# Fitting a helical minibinder to a charged and nonpolar site on a DUF4031 protein

This site on a DUF4031 domain-containing protein from Nocardioidaceae poses a mixed chemical problem. A helix exposes alanine, valine and methionine between arginines, while neighboring strands and loops present histidines, threonines and a tyrosine. A binder has to cover the nonpolar surface without stranding the polar groups around it.

Target sequence: MIYIDDMQRPAQVGPVEGVWSHLLSDLPGEAGTAELLAFAERLGIDARWIQNAGTATEHFDVREPTRQRALALGATPVRYGREVAAITMAKRSALP

Starting minibinder: MSREEVIDEIVGILYMELDPSLKTKEDFEKFFSKLKKEKSDLFKKISKEDEQEIYNLLLSYFN

Predicted complex (target, then binder):
């Protein structure tokens, strides 16, 4: 399942100011990476921007307009903090 | 920020900035101590009891 959090942290990357959140899968391993990359492609995000690939914290950083599109495409909203932590803990626990 | 929002901010930073290669309680304790120094403005907004609860929650990440 694809999740989108609500970190919504103001930051400036180069000349671009934005409000950033995280896009992640709850599936461990290669299945999660594939699901996340497929969803990111639908959003127009370049796969090279994936963070922590192959780990429990694997994610994309997304600006607020992209977060809204992710929600419209069916990403499940999750609260930044303890709710995201529960997802990453479950992913780590599911690894053999 | 509300108390709950500060707690979630600290937990979010710990889980999203946690190096996935960290595997031991000792590694986690070093990372937690580093975060307390770097984000002292957040940690001063919560009680010692809240800080202990965050620590205990994150210990379960390592068993």
């Amino acid at each position: 399942m694809i999740y989108i959090d609500d970190m919504q942290r103001p930051a400036q990357v180069g000349p671009v100011e934005g409000v950033w959140s995280h896009l992640l899968s709850d599936l461990p391993g290669e299945a999660g990476t594939a699901e996340l990359l497929a969803f990111a492609e639908r959003l127009g995000i370049d796969a090279r921007w994936i963070q922590n690939a192959g780990t429990a914290t694997e994610h994309f950083d997304v600006r607020e307009p992209t977060r809204q599109r992710a929600l419209a495409l069916g990403a499940t909203p999750v609260r930044y903090g303890r709710e995201v932590a529960a997802i990453t803990m479950a992913k780590r626990s599911a690894l053999p | 920020m509300s108390r709950e929002e500060v707690i979630d901010e600290i937990v979010g930073i710990l889980y999203m900035e946690l190096d996935p290669s960290l595997k031991t309680k000792e590694d986690f304790e070093k990372f937690f101590s580093k975060l307390k120094k770097e984000k002292s403005d957040l940690f001063k907004k919560i009680s010692k009891e809240d800080e202990q609860e965050i620590y205990n929650l994150l210990l379960s990440y390592f068993n």

All structures and binding changes here come from a model's assessment of each variant's interface, and none is measured.

At the start, the binder's first helix supplies most contacts. Its E4 and D8 form salt bridges with target R82, its Y15 rests against target A85 and M89, and its M16 meets target H22 and H59. From the fourth helix, binder Y61 reaches target M89 and R92. Each new design is compared with the working design, the best one so far.

## 1. D8→I and I13→Y

With D8→I and I13→Y in the first helix, predicted affinity decreases sharply. Binder D8 normally pairs with the side chain of target R82 and hydrogen-bonds to its backbone, and isoleucine can do neither. Binder I13 contributes a backbone hydrogen bond to target Y80. The mutant cannot be placed reliably, so its contacts are unknown and the starting design stays.

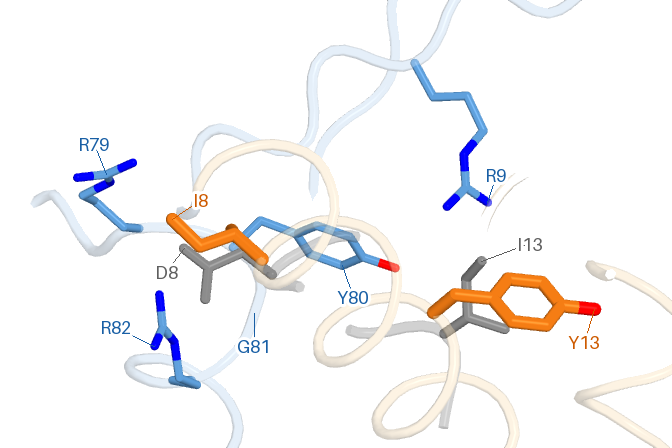
D8→I and I13→Y laid onto the earlier pose near target Y80, G81 and R82, with old side chains gray, new ones orange and target residues blue. Dashes in these pictures mark polar contacts in a single prediction; a bond that most other predictions lack is treated as absent in the text.

## 2. P20→N and L57→M

Combining P20→N and L57→M brings a large increase in predicted affinity. In the first helix, binder N20 trades proline's contact with target T55 for a hydrogen bond to target N52. In the fourth, where leucine only grazes target M89, methionine lies across target R82, A85, A86 and M89. Its flexible, unbranched chain plausibly suits the shallow surface over the alanines.

Binder Y15 also shifts from target M89 to V84 and T88, hydrogen-bonding to the threonine, while binder I13 loses its bond to target Y80 and binder M16 leaves target H59. Neither mutation can claim the gain alone, and both enter the working design.

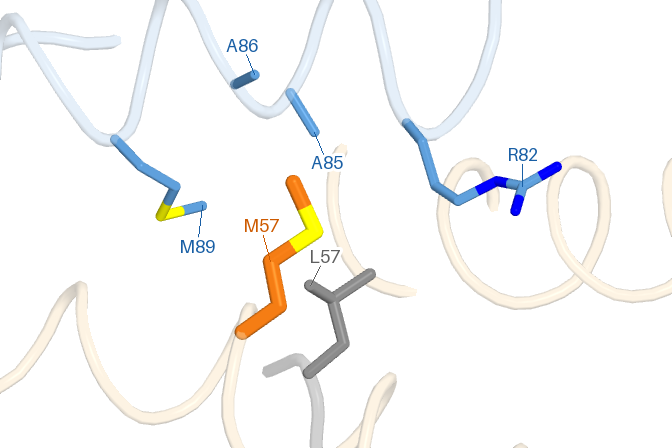
L57→M beside target R82, A85, A86 and M89.

## 3. E4→F and L58→K

Predicted affinity decreases steeply with E4→F and L58→K. The first removes an acid paired with target R82, and the second puts a charge where leucine brushes target M89. A more positive binder may be unwelcome beside this arginine-bearing helix, but there is no dependable pose to check that against. Both are dropped.

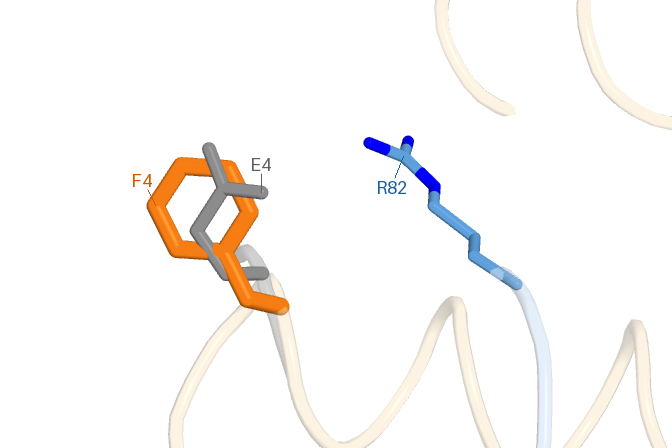
E4→F with target R82.

## 4. G12→S and I13→V

The adjacent mutations G12→S and I13→V greatly decrease predicted affinity. Binder G12 makes a backbone hydrogen bond to target Y80, whereas serine simply leans against that tyrosine. Binder V13 loses isoleucine's faint touch on the same residue, and binder N20 loses its bond to target N52. Glycine may allow a close approach that a side chain obstructs. The working design stands.

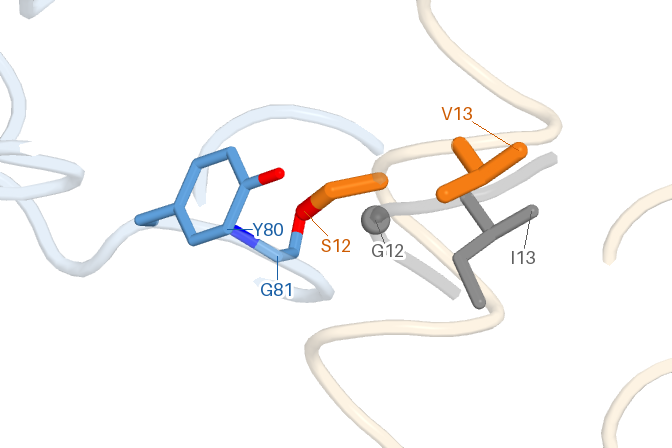
G12→S and I13→V opposite target Y80 and G81.

## 5. L18→N and M57→F

A large decrease in predicted affinity follows L18→N and M57→F. Binder position 18 gives up only glancing contacts. Binder F57 keeps target A85 and M89 but misses R82 and A86, suggesting that a rigid ring follows this surface less well than methionine. Binder Y15 also slips back to target M89, losing V84 and T88. Neither mutation is kept.

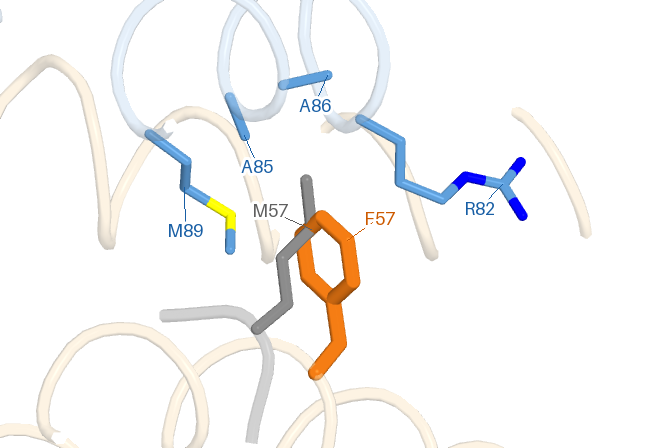
M57→F near target R82, A85, A86 and M89.

## 6. D19→E and Y61→F

With D19→E and Y61→F, predicted affinity decreases strongly. Binder D19 hydrogen-bonds to target T55 and T57. The longer glutamate still touches both but exchanges those bonds for a salt bridge to target R92. Binder F61, lacking the hydroxyl, stays on the target helix but leaves target loop residues A56 and T57. Both changes may loosen the hold on that loop, and both are discarded.

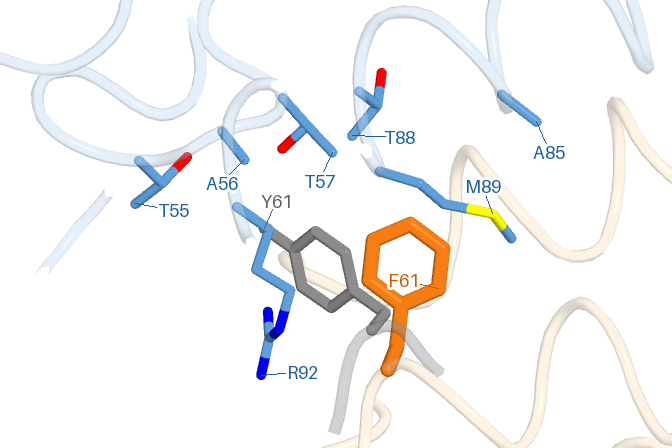
Y61→F among target A56, T57, T88, M89 and R92.

## 7. M16→E and K48→P

Predicted affinity is essentially unchanged by M16→E and K48→P. Binder E16 replaces methionine's contact with target H22 by a salt bridge to target R9 and a hydrogen bond to target Y80. Meanwhile binder E9 loses its own bridge to that arginine and binder N20 its bond to target N52, so gains and losses may cancel. Binder position 48 has no lasting target contact in either form. The pair is not adopted.

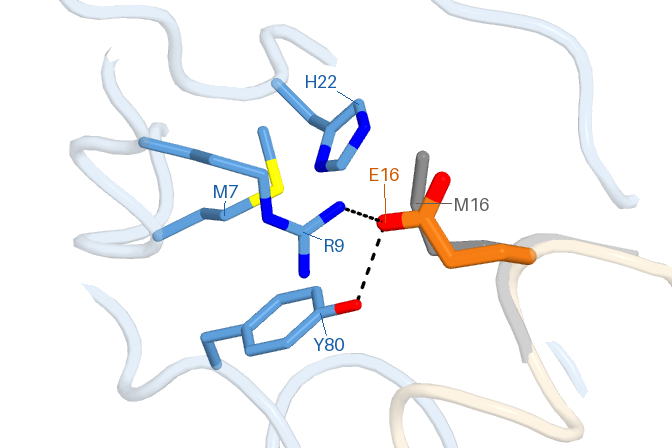
M16→E with target M7, R9, H22 and Y80.

## 8. D8→S and D19→L

Together, D8→S and D19→L decrease predicted affinity severely. Serine cannot reproduce the salt bridge to target R82, nor leucine the side-chain hydrogen bonds to target T55 and T57. No trustworthy bound arrangement emerges, leaving it unclear which loss matters more. The working design retains both aspartates.

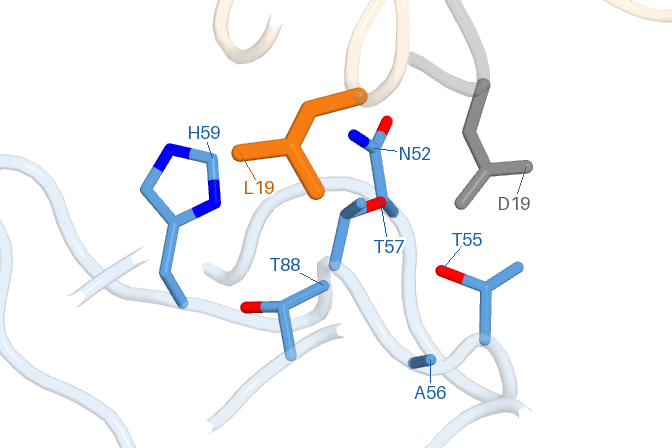
D19→L laid onto the earlier pose near target N52, T55, T57 and H59.

## 9. D19→Y and Y61→W

For D19→Y with Y61→W, the decrease in predicted affinity is large. Binder Y19 lies against target N52, T55 and T57 without aspartate's hydrogen bonds, and the bond from binder N20 to target N52 disappears. Binder W61 keeps most of tyrosine's contacts but loses target A56. Extra aromatic bulk seems a poor substitute for these interactions, and the design is set aside.

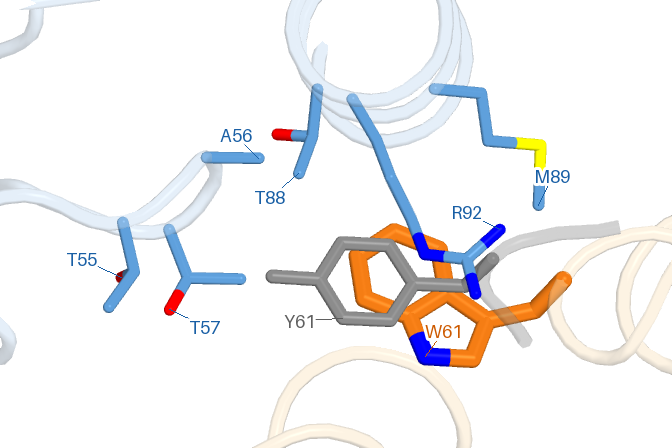
Y61→W beside target A56, T57, T88, M89 and R92.

## 10. E4→N and L18→P

Predicted affinity decreases greatly with E4→N and L18→P. Binder N4 offers target R82 a hydrogen bond in place of a salt bridge. Binder position 18 remains marginal to the interface, but proline lacks a backbone NH and could distort the first helix. Consistent with some rearrangement, binder Y15 again leaves target V84 and T88 for M89. Neither mutation carries forward.

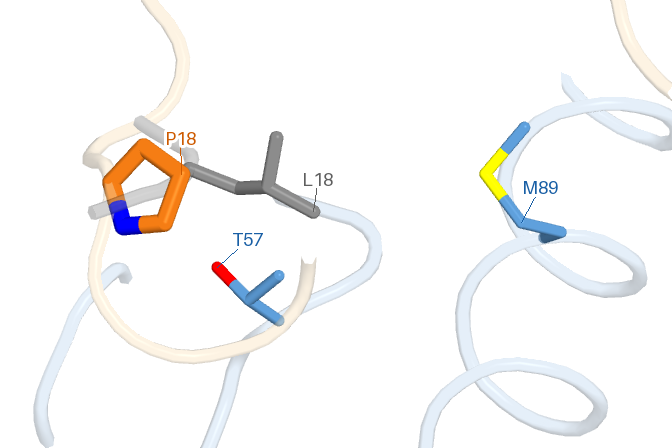
L18→P near target T57 and M89.

## 11. M16→E and D19→I

Pairing M16→E with D19→I increases predicted affinity. Binder E16 bridges to target R9 and hydrogen-bonds to target H22 and Y80. Binder I19 gives up aspartate's bonds to the threonines, nestles against target H22, T57 and H59, and makes a backbone hydrogen bond to target N52. Binder Y15 adds contact with target Y80. In exchange, binder E9, N20 and Y61 lose their links to target R9, N52 and A56, respectively.

Since M16→E gives no gain in design 7, nonpolar cover over the histidines is an attractive explanation, although no design isolates it. Both mutations join the working design.

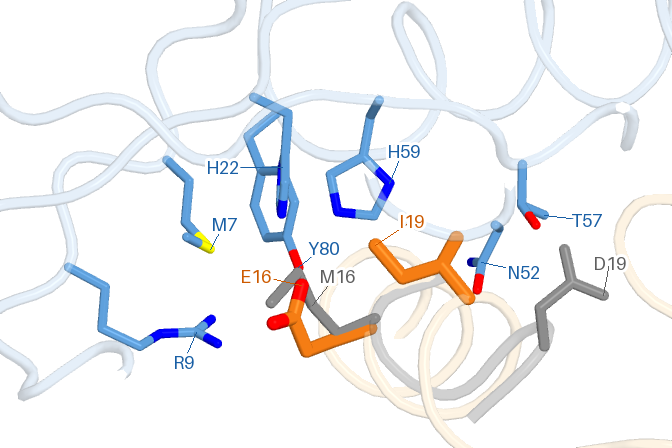
D19→I and M16→E, with the old binder laid onto the new pose, near target R9, H22, N52, T57, H59 and Y80.

## 12. V11→Q and Y15→L

After V11→Q and Y15→L, predicted affinity decreases sharply. Binder L15 still meets target Y80, V84 and A85 but loses T88, including the hydrogen bond. Binder Q11 keeps valine's partners, target G81 and R82, yet binder I7 loses contact with that arginine and binder D8 loses its salt bridge. Either disruption could be costly, and the working design is unchanged.

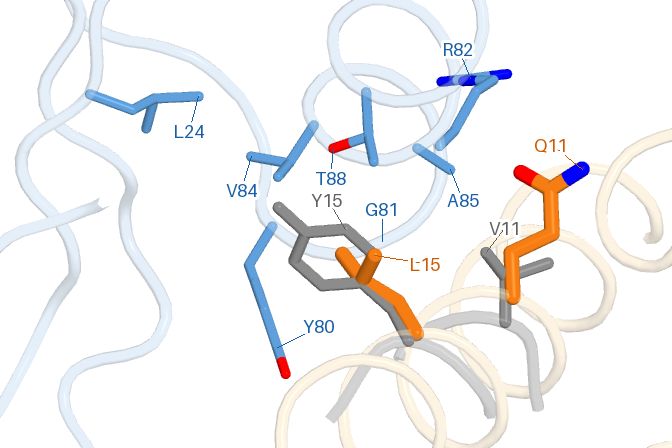
Y15→L and V11→Q against target Y80, G81, R82, V84, A85 and T88.

## 13. E16→V and I19→L

Predicted affinity holds about level with E16→V and I19→L. Binder L19 reproduces isoleucine's contacts, while binder V16 only skims target M7, H22 and Y80. Binder E9 recovers its bridge to target R9, and binder L18 settles against target T57. Glutamate's polar network therefore looks replaceable, and leucine's tolerance here casts suspicion on D8→S in design 8. The working design keeps E16 and I19.

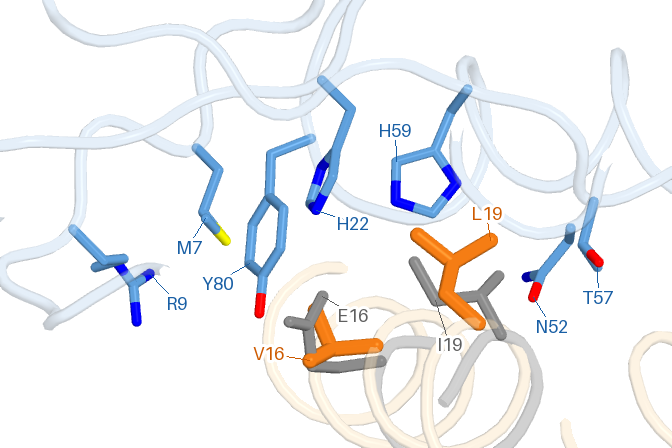
I19→L and E16→V with target M7, R9, H22, T57, H59 and Y80.

## 14. L58→F and N63→Q

Near the binder's C-terminus, L58→F and N63→Q leave predicted affinity much as it is. Two tenuous contacts firm up: binder F58 rests on target M89, and binder Q63 makes a backbone hydrogen bond to target R92. However, binder M57 shifts from target R82 to M89 and binder E16 loses its bond to target H22, perhaps offsetting the additions. Neither mutation is retained.

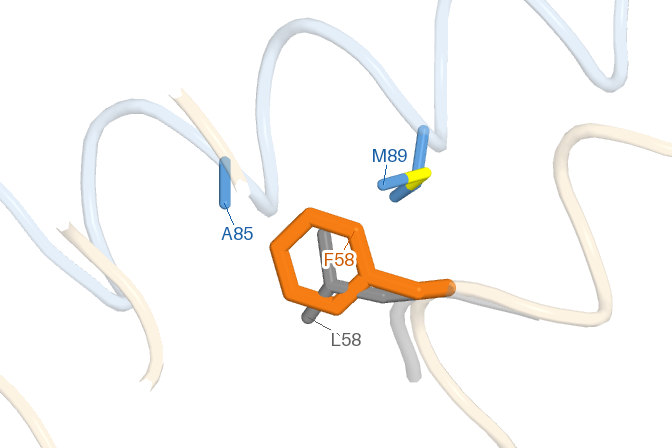
L58→F beside target A85 and M89.

## 15. V11→F and G12→E

Predicted affinity decreases with V11→F and G12→E. Binder F11 still contacts target G81 and R82. Binder E12, like serine earlier, touches target Y80 without glycine's backbone hydrogen bond. Binder D8 also loses target G81 and its bond to the R82 backbone, as though added bulk were easing the helix away. The smaller residues stay.

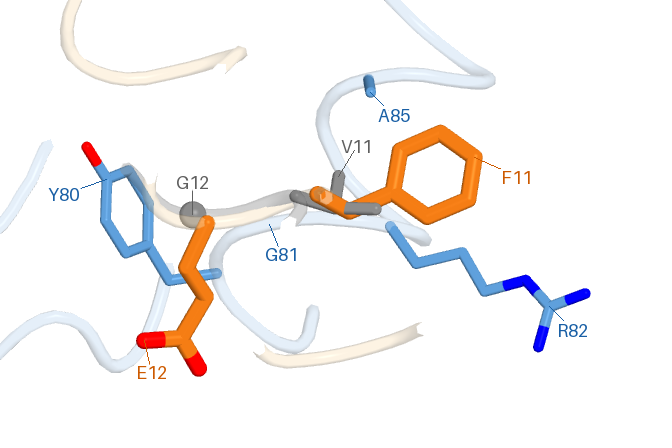
V11→F and G12→E opposite target Y80, G81, R82 and A85.

## 16. D8→Y and Y15→M

The mutations D8→Y and Y15→M produce a steep decrease in predicted affinity. They remove both the carboxylate that engages target R82 and the phenol that reaches target T88. The binder's placement becomes uncertain, as in every design that replaces its D8, though always alongside another mutation. The pair is rejected.

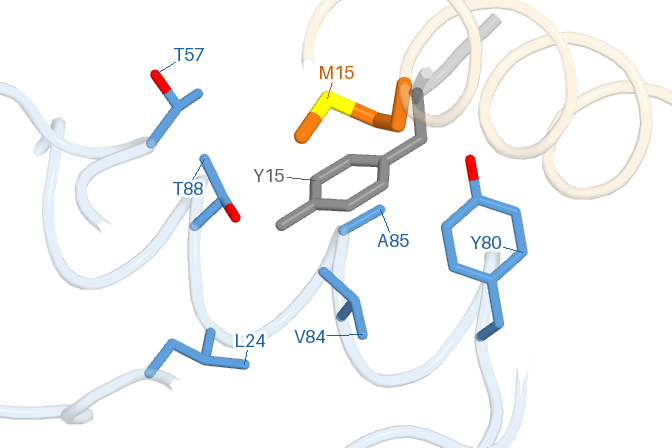
Y15→M with target Y80, V84, A85 and T88.

## 17. I19→H and Y61→F

With I19→H and Y61→F, predicted affinity decreases by a wide margin. Binder H19 keeps target T57 and H59 but loses H22 and the backbone bond to target N52, so a polar ring may fit less well than an aliphatic chain. Binder F61 retains all of tyrosine's partners, and the contacts do not explain any cost of removing the hydroxyl. Both mutations are dropped.

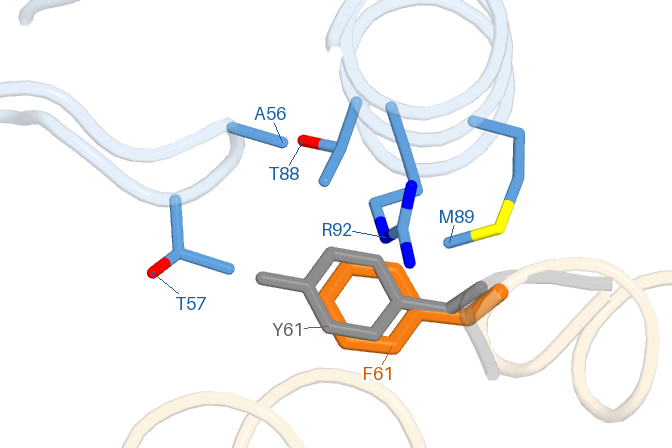
Y61→F near target T57, T88, M89 and R92.

## 18. E16→Y and Y61→A

Introducing E16→Y and Y61→A strongly decreases predicted affinity. Binder Y16 lies against target M7 and H22 without glutamate's polar bonds. Binder A61 keeps target M89 and R92 but cannot reach T57 or T88. Because design 13 tolerates losing the glutamate, the missing ring at binder position 61 is a reasonable suspect, though tyrosine's bulk at 16 could also hurt. Neither is kept.

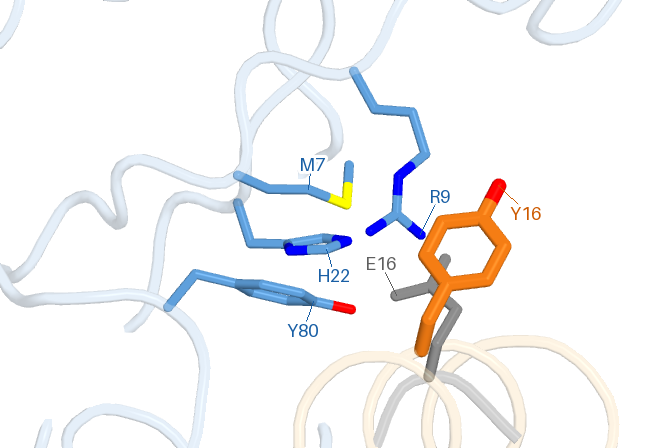
E16→Y among target M7, R9, H22 and Y80.

## What this target wants from a binder

Design 11 is the best overall. It carries M16→E, D19→I, P20→N and L57→M, with a confidently modelled interface and predicted affinity far above that of the start.

Final sequence: MSREEVIDEIVGILYEELINSLKTKEDFEKFFSKLKKEKSDLFKKISKEDEQEIYNMLLSYFN

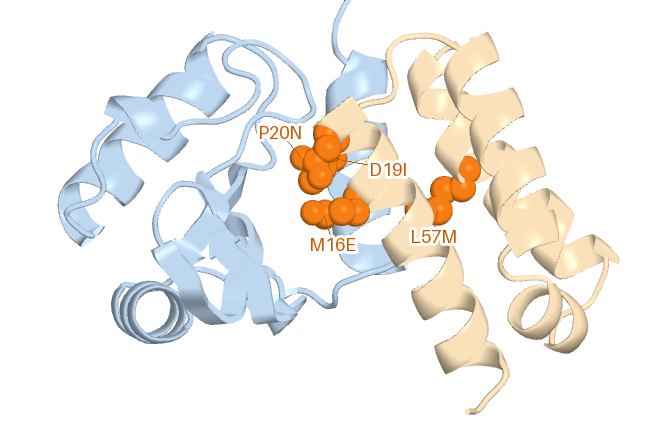
The whole final complex, with the target pale blue, the binder pale orange and side chains that differ from the start as orange spheres.

Because the mutations come in pairs, preferences at single positions are inferences. Along the binder's first helix, the predictions favor acids at 4 and 8 for target R82, supported by aliphatic residues at 7 and 11. They favor glycine at 12 against target Y80, and tyrosine at 15 to cover target V84 and A85 while hydrogen-bonding to T88. Binder position 19 suits isoleucine or leucine against target H22 and H59. Position 16 is more permissive, with glutamate one way to engage target R9.

On the binder's fourth helix, the predictions favor flexible methionine at 57 over target A85 and A86, and tyrosine at 61 spanning target T57, T88, M89 and R92.

They argue against removing the acids that face target R82, adding a side chain at binder position 12, putting proline at 18 or replacing either interface tyrosine. Extra contacts near the binder's C-terminus bring no clear predicted benefit, so each new interaction is best weighed against those it displaces.